The target was an SDR family NAD(P)-dependent oxidoreductase from Piscirickettsiaceae, or possibly one domain of it: MTKPVPSSIRFQNNQLKGRVYLVTGASGGLGGATALALAKLGASVILSGRNEKKLDSLYDTIEAENCPQAAIIPFDLALTDAQIYEQLAHSIYNEFKRLDGIVHAACHLGVIGPLASQEASEWLKTQQVNVNACLLINKACAPLLLQSDAASITTISDSSARQNKAYWGAYGVSKSALETFSAILADEYENSPINCNVFIPGPCVLPVRKKTHPGEEVDGLSTTEALTDAILQVIHSEQSGQRYSL

The starting binder was a 126-residue nanobody: EVQLVESGGGVVQPGGSLRLSCAASGFTLSDYAMYWYRQAAGIERELIASINSGGTTNYVDSVKGRFTISRDNSENTMYLQMNSLRAEDTGLYYCARPKRGYIDIGGYYNPRLAYWGQGTLVTVSS

In silico complex, binder last:
Amino acid sequence: MTKPVPSSIRFQNNQLKGRVYLVTGASGGLGGATALALAKLGASVILSGRNEKKLDSLYDTIEAENCPQAAIIPFDLALTDAQIYEQLAHSIYNEFKRLDGIVHAACHLGVIGPLASQEASEWLKTQQVNVNACLLINKACAPLLLQSDAASITTISDSSARQNKAYWGAYGVSKSALETFSAILADEYENSPINCNVFIPGPCVLPVRKKTHPGEEVDGLSTTEALTDAILQVIHSEQSGQRYSL
Amino acid sequence: EVQLVESGGGVVQPGGSLRLSCAASGFTLSDYAMYWYRQAAGIERELIASINSGGTTNYVDSVKGRFTISRDNSENTMYLQMNSLRAEDTGLYYCARPKRGYIDIGGYYNPRLAYWGQGTLVTVSS
Repeated sequence: MTKPVPSSIRFQNNQLKGRVYLVTGASGGLGGATALALAKLGASVILSGRNEKKLDSLYDTIEAENCPQAAIIPFDLALTDAQIYEQLAHSIYNEFKRLDGIVHAACHLGVIGPLASQEASEWLKTQQVNVNACLLINKACAPLLLQSDAASITTISDSSARQNKAYWGAYGVSKSALETFSAILADEYENSPINCNVFIPGPCVLPVRKKTHPGEEVDGLSTTEALTDAILQVIHSEQSGQRYSL
Repeated sequence: EVQLVESGGGVVQPGGSLRLSCAASGFTLSDYAMYWYRQAAGIERELIASINSGGTTNYVDSVKGRFTISRDNSENTMYLQMNSLRAEDTGLYYCARPKRGYIDIGGYYNPRLAYWGQGTLVTVSS
């Protein structure tokens, strides 16, 4: 079912030199921290998200740390046209000629509340951003990932949302769907260089948790640094089809 | 300093041809997607053609088959060859470059263009 996030990998300087990673939700806390950590290990990171000001700031940080030059692709995962996702993959190929990993850190919380109260358009948007976009990106980028000697697709679940409790709405459904999607994809890719794994960060200090657990004390929650260390372990796991819980 | 300087505009009869140049300085032109825009009087600038860092070109329907975007990396210069010119092609033509780091994914997402030239005027009249 789930396994503990491993702690066995020791990363060396420039271990990821020459490798290219796409990070969605890079303007968010976990996505941004993950992108920076990959860059500090020598990777070229593609920063994707909607908030260009935050993407610019992250780009400047990566440059100031003397990491390999990053790239920015502003992108709205609510878009449903499959052709734009093909163009995303084509642009990555034109710029980098390779892709060695995808970190799906973007998410849309939507509306927390009873299922009977969910607006259809908000439901559809949540599934589009959290689930369909991952499929579309993975599908479009698969030719690039298959040419890597070791590729990863990392998806992010939510420990609270996956418990099938009342009021988690479209978000809860979307996180369960993502976990199933990752398992199916891992099985299909079992004889390929692509490992597909799920990271379940547990209770942590993130903006989405403030909305789902208002008034909760931050003591005892995982820090961004702890989450980043853990997700790096998941990204570089030699196993596939796993659900890693922090 | 990033600078873009357009040239090659002028007056031409319908059916005629012009070649516009965009000389770039302060950056390596081949590292960026580059764009041609035009602006008719009283109208917002419109994208007409692009060439990405890999050399892939794109054109709006109104100019396909008539205009050709190209570049000469040794001269750090982009070109727009305009053939079979029509009166509606009259306008001020600009070249533009996106903000550093940004990758263009085509017409579904407008590139954030940070640098523009002064423009070169093309007048198509009988």

The site combined a target strand, Ala71 to Ile73, with the following loop and nearby helices. The nanobody reached it through CDR3, whose Gly101 and Ile103 formed backbone hydrogen bonds with the backbone of target Ile72 (numbering is sequential along each chain, not an antibody scheme). On one side, binder Lys99, Arg100 and Arg112 made salt bridges to an acidic stretch of the target comprising Glu52, Asp56, Asp60 and Glu63. On the other, binder Ile105 lay against target Phe75 and Leu88, and binder Tyr108 against target Ile84 and Gln87.

All structures and binding changes described here were computed, and none was checked by experiment. Each mutant was made from, and compared with, the best design so far, called the template.

The first edit, Y102N, weakened predicted binding. Binder Tyr102 had rested against target Glu52, Asp56, Ile72 and Pro74 and hydrogen-bonded to Asp56, whereas the mutant could not be placed reliably. Asparagine can form hydrogen bonds too, but it probably lacked the reach and broad surface of the ring. The starting design remained the template.

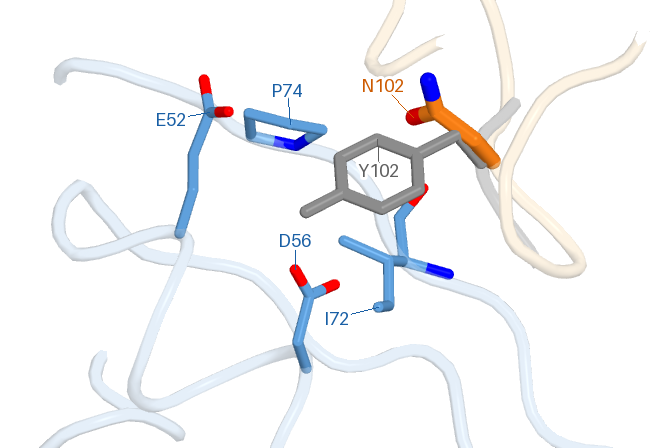
Y102N, with the old side chain in gray, the new one in orange, and target Glu52, Asp56, Ile72 and Pro74 in blue. Throughout, dashed lines are the polar contacts of just the one model drawn; the text follows the consensus of the predictions, so the two can differ.

With R100K, predicted binding was stronger. Binder Arg100 had leaned on target Tyr59 and formed salt bridges with Asp60 and Glu63. The lysine instead made a backbone hydrogen bond to target Tyr59 and lay against Gln69. Its slimmer side chain may have let the loop settle more comfortably while keeping its charge, though the contacts alone did not show why this trade paid. The mutant became the template.

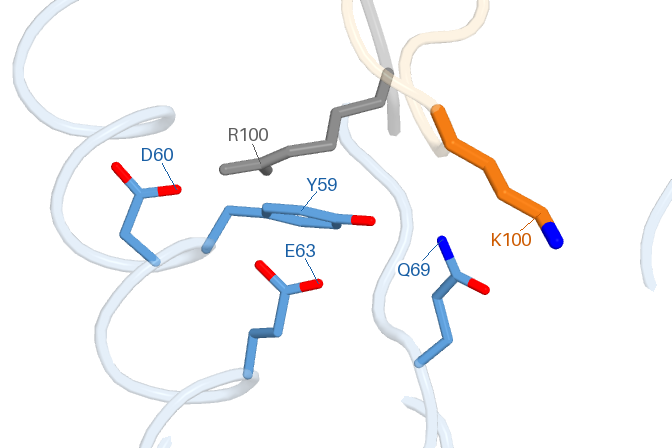
R100K beside target Tyr59, Asp60, Glu63 and Gln69.

N58H, in CDR2, was predicted to be advantageous. Neither the asparagine nor the histidine kept a consistent contact with the target at this stage, so the contacts left the gain unexplained. The edit was carried forward alongside R100K.

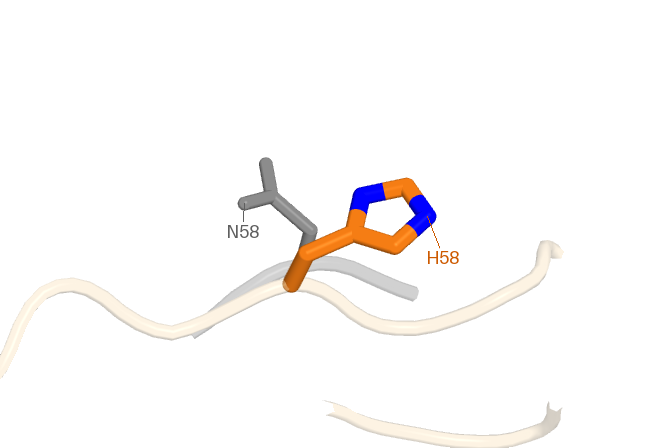
N58H, with no target residue near enough to be drawn.

The Y102Q mutant had much weaker predicted binding. In the template, binder Tyr102 sat against target Ile72 and Pro74, and with glutamine no dependable model of the complex emerged. Glutamine is longer than asparagine, yet neither amide could stand in for tyrosine. This suggested that these nonpolar target residues were better served by an aromatic ring.

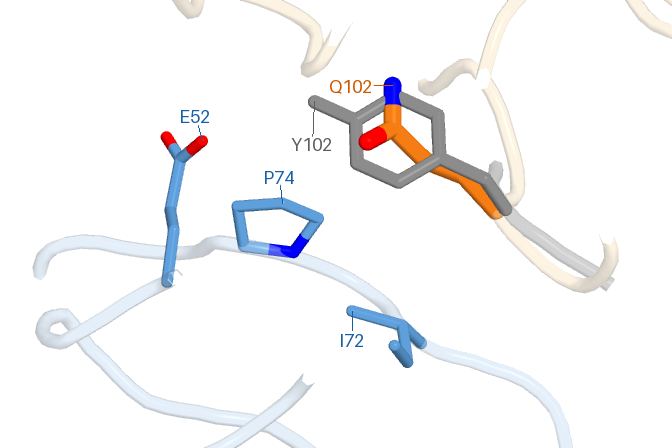
Y102Q with target Glu52, Ile72 and Pro74.

I103K was predicted to be severely damaging. Binder Ile103 had paired its backbone with that of target Ile72 while its side chain met Ile73 and Glu95. The lysine mutant had no trustworthy placement. Although a nearby glutamate might seem to invite a positive charge, any attraction probably could not repay the loss of a branched, hydrophobic side chain well suited to strand pairing.

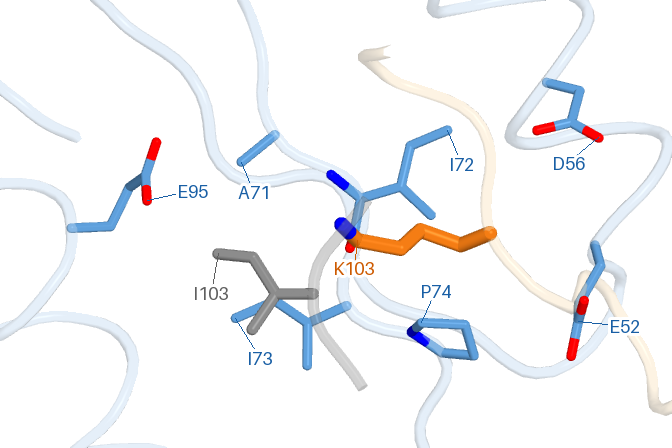
I103K, laid onto the earlier design's pose, among target residues including Ala71, Ile72, Ile73 and Glu95.

Predicted binding fell sharply with P111N. Binder Pro111 had only grazed target Glu52, and the asparagine held no lasting contact, but the nanobody shifted on the target. Binder Lys99 left target Tyr59 and Asp60, its partners in this template, for Glu52. Binder Lys100 exchanged its backbone hydrogen bond to target Tyr59 for packing on that ring and a salt bridge with Glu63. Proline restricts the backbone, so its value may have lain in shaping CDR3.

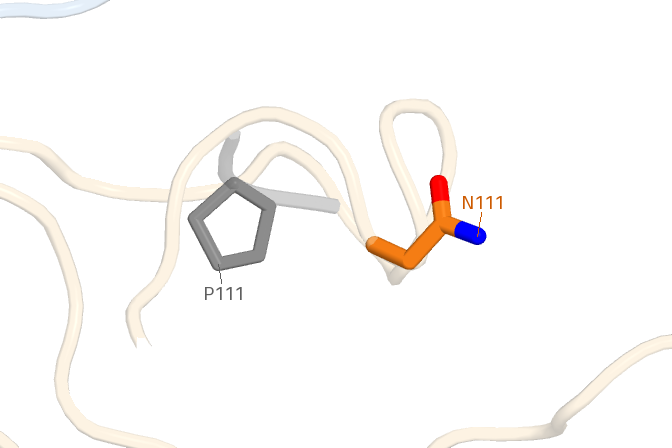
P111N, with the old binder laid onto the new pose and no target residue close enough to show.

I103T made predicted binding far weaker. Threonine preserved the backbone pairing with target Ile72 and the contact with Ile73, but no longer packed against Glu95. The nanobody moved, and binder Lys99 lost target Tyr59 and Asp60. New contacts, including a hydrogen bond from binder Ser53 to target Glu95, did not compensate. Threonine branches as isoleucine does but is smaller and more polar, so branching alone appeared insufficient.

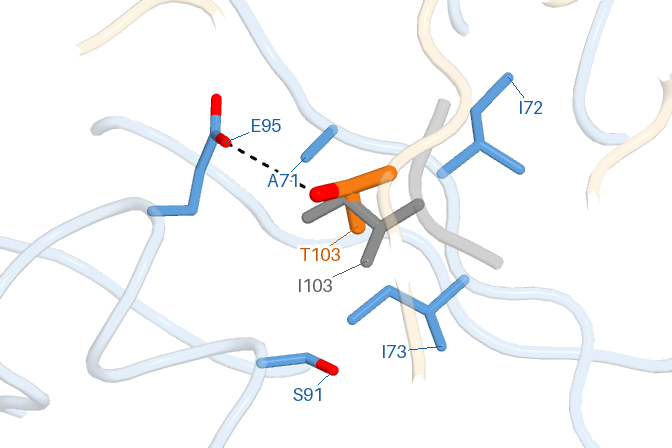
I103T next to target Ala71, Ile72, Ile73, Ser91 and Glu95.

For I103Y, the prediction was a large loss of binding. Where isoleucine had fitted against target Ile73 and Glu95, tyrosine gave no reliable bound arrangement. Its ring offered ample nonpolar surface, but may have been too long and rigid for the space beside the paired backbones.

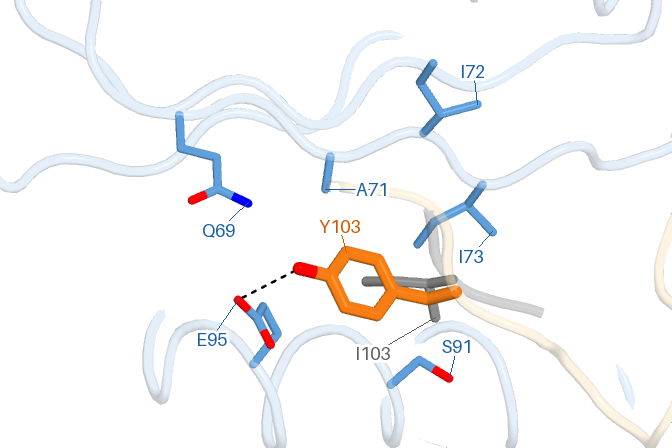
I103Y with target Gln69, Ala71, Ile72, Ile73, Ser91 and Glu95.

The edit Y109P was predicted to be highly damaging. In the template, binder Tyr109 lay against target Pro74 and Phe75 and hydrogen-bonded to their backbone. Proline maintained none of this, and binder Lys99 also lost its hold on target Tyr59 and Asp60. Removing the aromatic ring and constraining the loop at a new point could both have contributed.

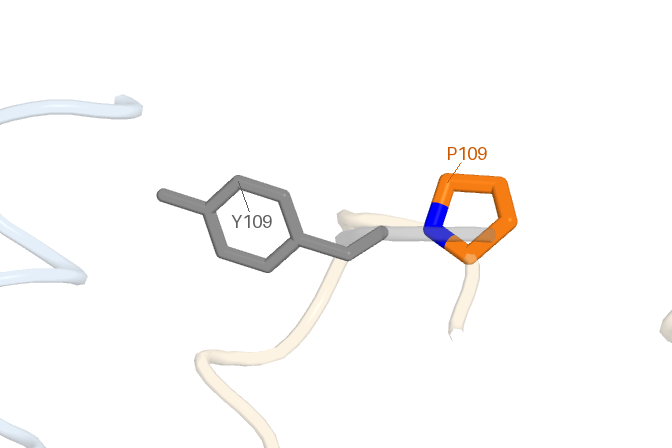
Y109P, with the old binder superposed on the new pose and no target residue within drawing distance.

G101F left predicted binding much weaker. Binder Gly101 had hydrogen-bonded to the backbone of target Ile72, and the mutant could not be positioned with confidence. Having no side chain, glycine allows a close approach and unusual backbone angles, either of which phenylalanine may have prevented.

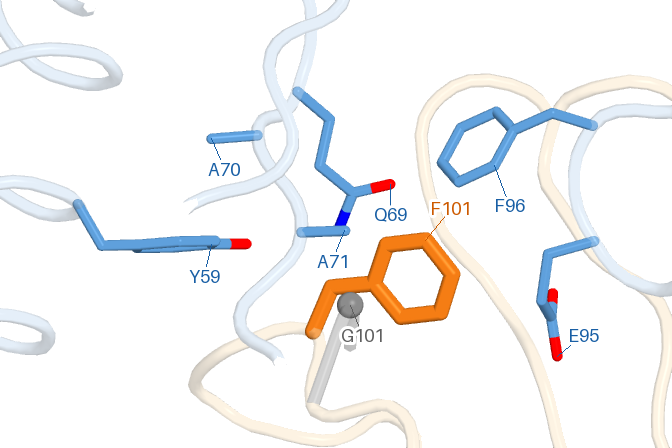
G101F amid target Tyr59, Gln69, Ala70, Ala71, Glu95 and Phe96.

The G101Y mutant was predicted to bind far more weakly. Tyrosine kept the backbone bond to target Ile72, added hydrogen bonds to Tyr59 and Glu95, and touched a broad patch including Gln69, Ala70, Ala71 and Phe96. However, the nanobody was displaced. Its Tyr32 and Ala33 gained contacts, while its Lys99 lost target Tyr59 and Asp60 and its Lys100 lost the backbone bond to target Tyr59. Making room for the ring apparently cost more than the new contacts returned.

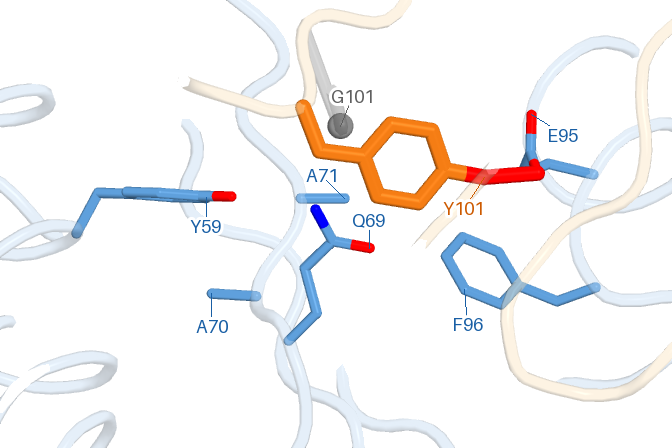
G101Y and target Tyr59, Gln69, Ala70, Ala71, Glu95 and Phe96.

Weaker predicted binding followed N110Y. Binder Asn110 had just brushed target Glu52, and the tyrosine found no stable partner. Binder Tyr102 regained contacts with target Glu52 and Asp56, but binder Lys99 and Lys100 lost theirs with target Tyr59, and Lys100 also left target Gln69. The cost therefore seemed indirect, passed along the loop. The template still carried only R100K and N58H.

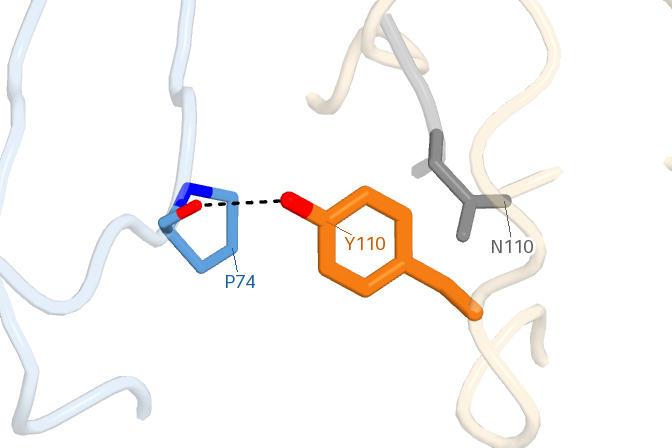
N110Y near target Pro74, with the old binder laid onto the new pose.

D104L strengthened predicted binding. Binder Asp104 had no persistent contact in the template, and leucine made only a glancing one with target Ser91. The nanobody shifted, bringing its Asn52 into a hydrogen bond with the backbone of target Asn94. Binder Lys100 traded its backbone bond to target Tyr59 for packing there and a salt bridge with Glu63, while binder Lys99 lost target Tyr59 and Asp60. Similar lysine changes had accompanied P111N and I103T, so they could hardly explain the gain alone. Removing a negative charge near an acidic surface may have helped. This mutant became the template.

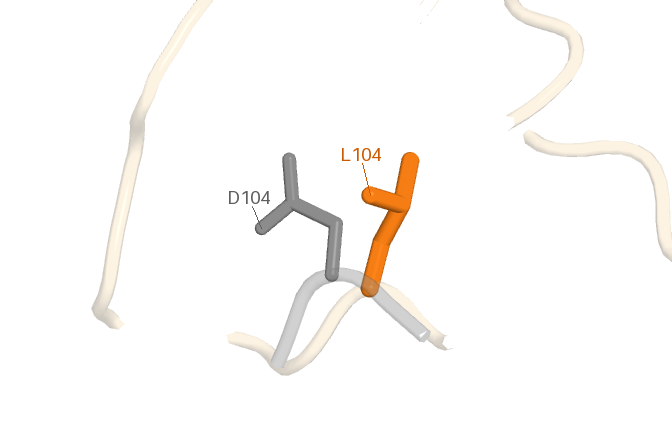
D104L, with no target residue close enough to appear.

G107D was predicted to be very damaging. Binder Gly107 had lightly touched target Ile84, and aspartate did little more with target Gln87. Elsewhere, binder Leu113 lost target Pro74 and binder Tyr102 gained target Glu52. These modest changes did not account for so large an effect, which may have reflected the added charge or the loss of glycine's backbone freedom.

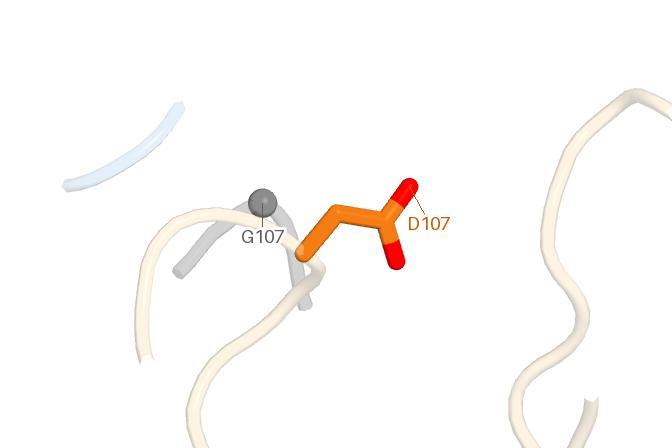
G107D, with no target residue in drawing range.

With I103D, predicted binding dropped steeply. Binder Ile103 had been nestled against target Ala71, Ile73 and Glu95, with its backbone bonded to Ile72, and the mutant yielded no credible placement. Aspartate probably both removed hydrophobic packing and brought a repelling charge close to target Glu95. The edit was not kept.

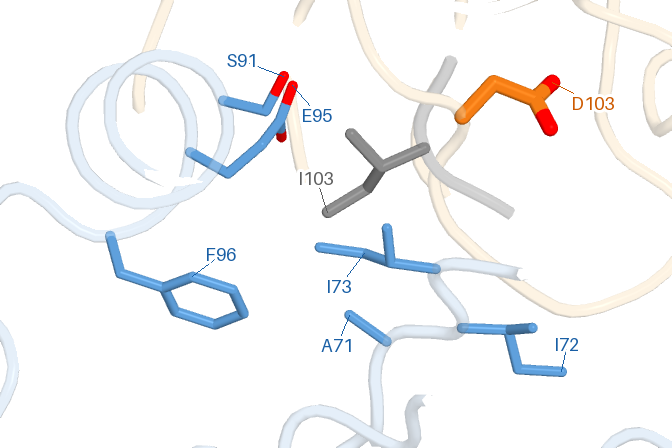
I103D facing target Ala71, Ile72, Ile73, Ser91, Glu95 and Phe96.

The best design overall combined N58H, R100K and D104L: EVQLVESGGGVVQPGGSLRLSCAASGFTLSDYAMYWYRQAAGIERELIASINSGGTTHYVDSVKGRFTISRDNSENTMYLQMNSLRAEDTGLYYCARPKKGYILIGGYYNPRLAYWGQGTLVTVSS

Its predicted binding was far stronger than that of the starting nanobody, and its interface was modelled with moderate confidence. In this model CDR2 reached a target helix, with binder Asn52 bonded to the backbone of target Asn94. Binder His58, which had lacked a partner when introduced, now lay against target His90 and hydrogen-bonded to it.

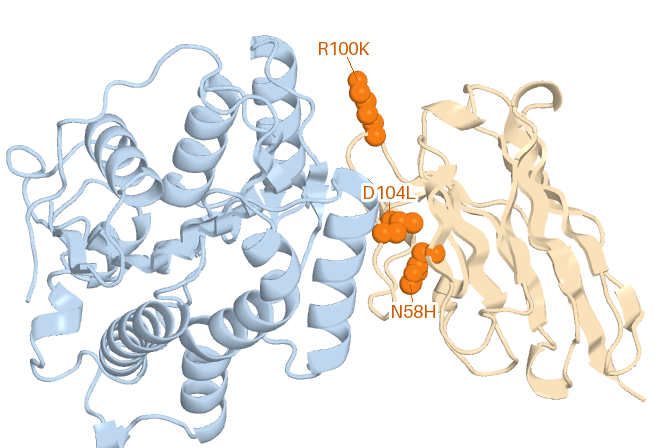
The whole final complex, with the target in pale blue, the binder in pale orange, and the side chains changed by N58H, R100K and D104L as orange spheres.

Against this target, the predictions favored a CDR3 that paired its backbone with target Ile72. That meant glycine at binder position 101, an aromatic tyrosine at 102 against target Ile72 and Pro74, and a branched, hydrophobic isoleucine at 103 against target Ala71, Ile73 and Glu95. Around this core, binder Ile105, Tyr108 and Leu113 covered nonpolar target residues and binder Arg112 paired with target Glu52, although none of these positions was varied. On the binder, the predictions also preferred lysine to arginine at 100, histidine to asparagine at 58, and leucine to aspartate at 104. They disfavored rings at 101, amides at 102, and charged, small polar or aromatic side chains at 103. They also favored keeping binder Gly107, Tyr109, Asn110 and Pro111 over the one replacement tried for each, even where direct contact with the target was slight.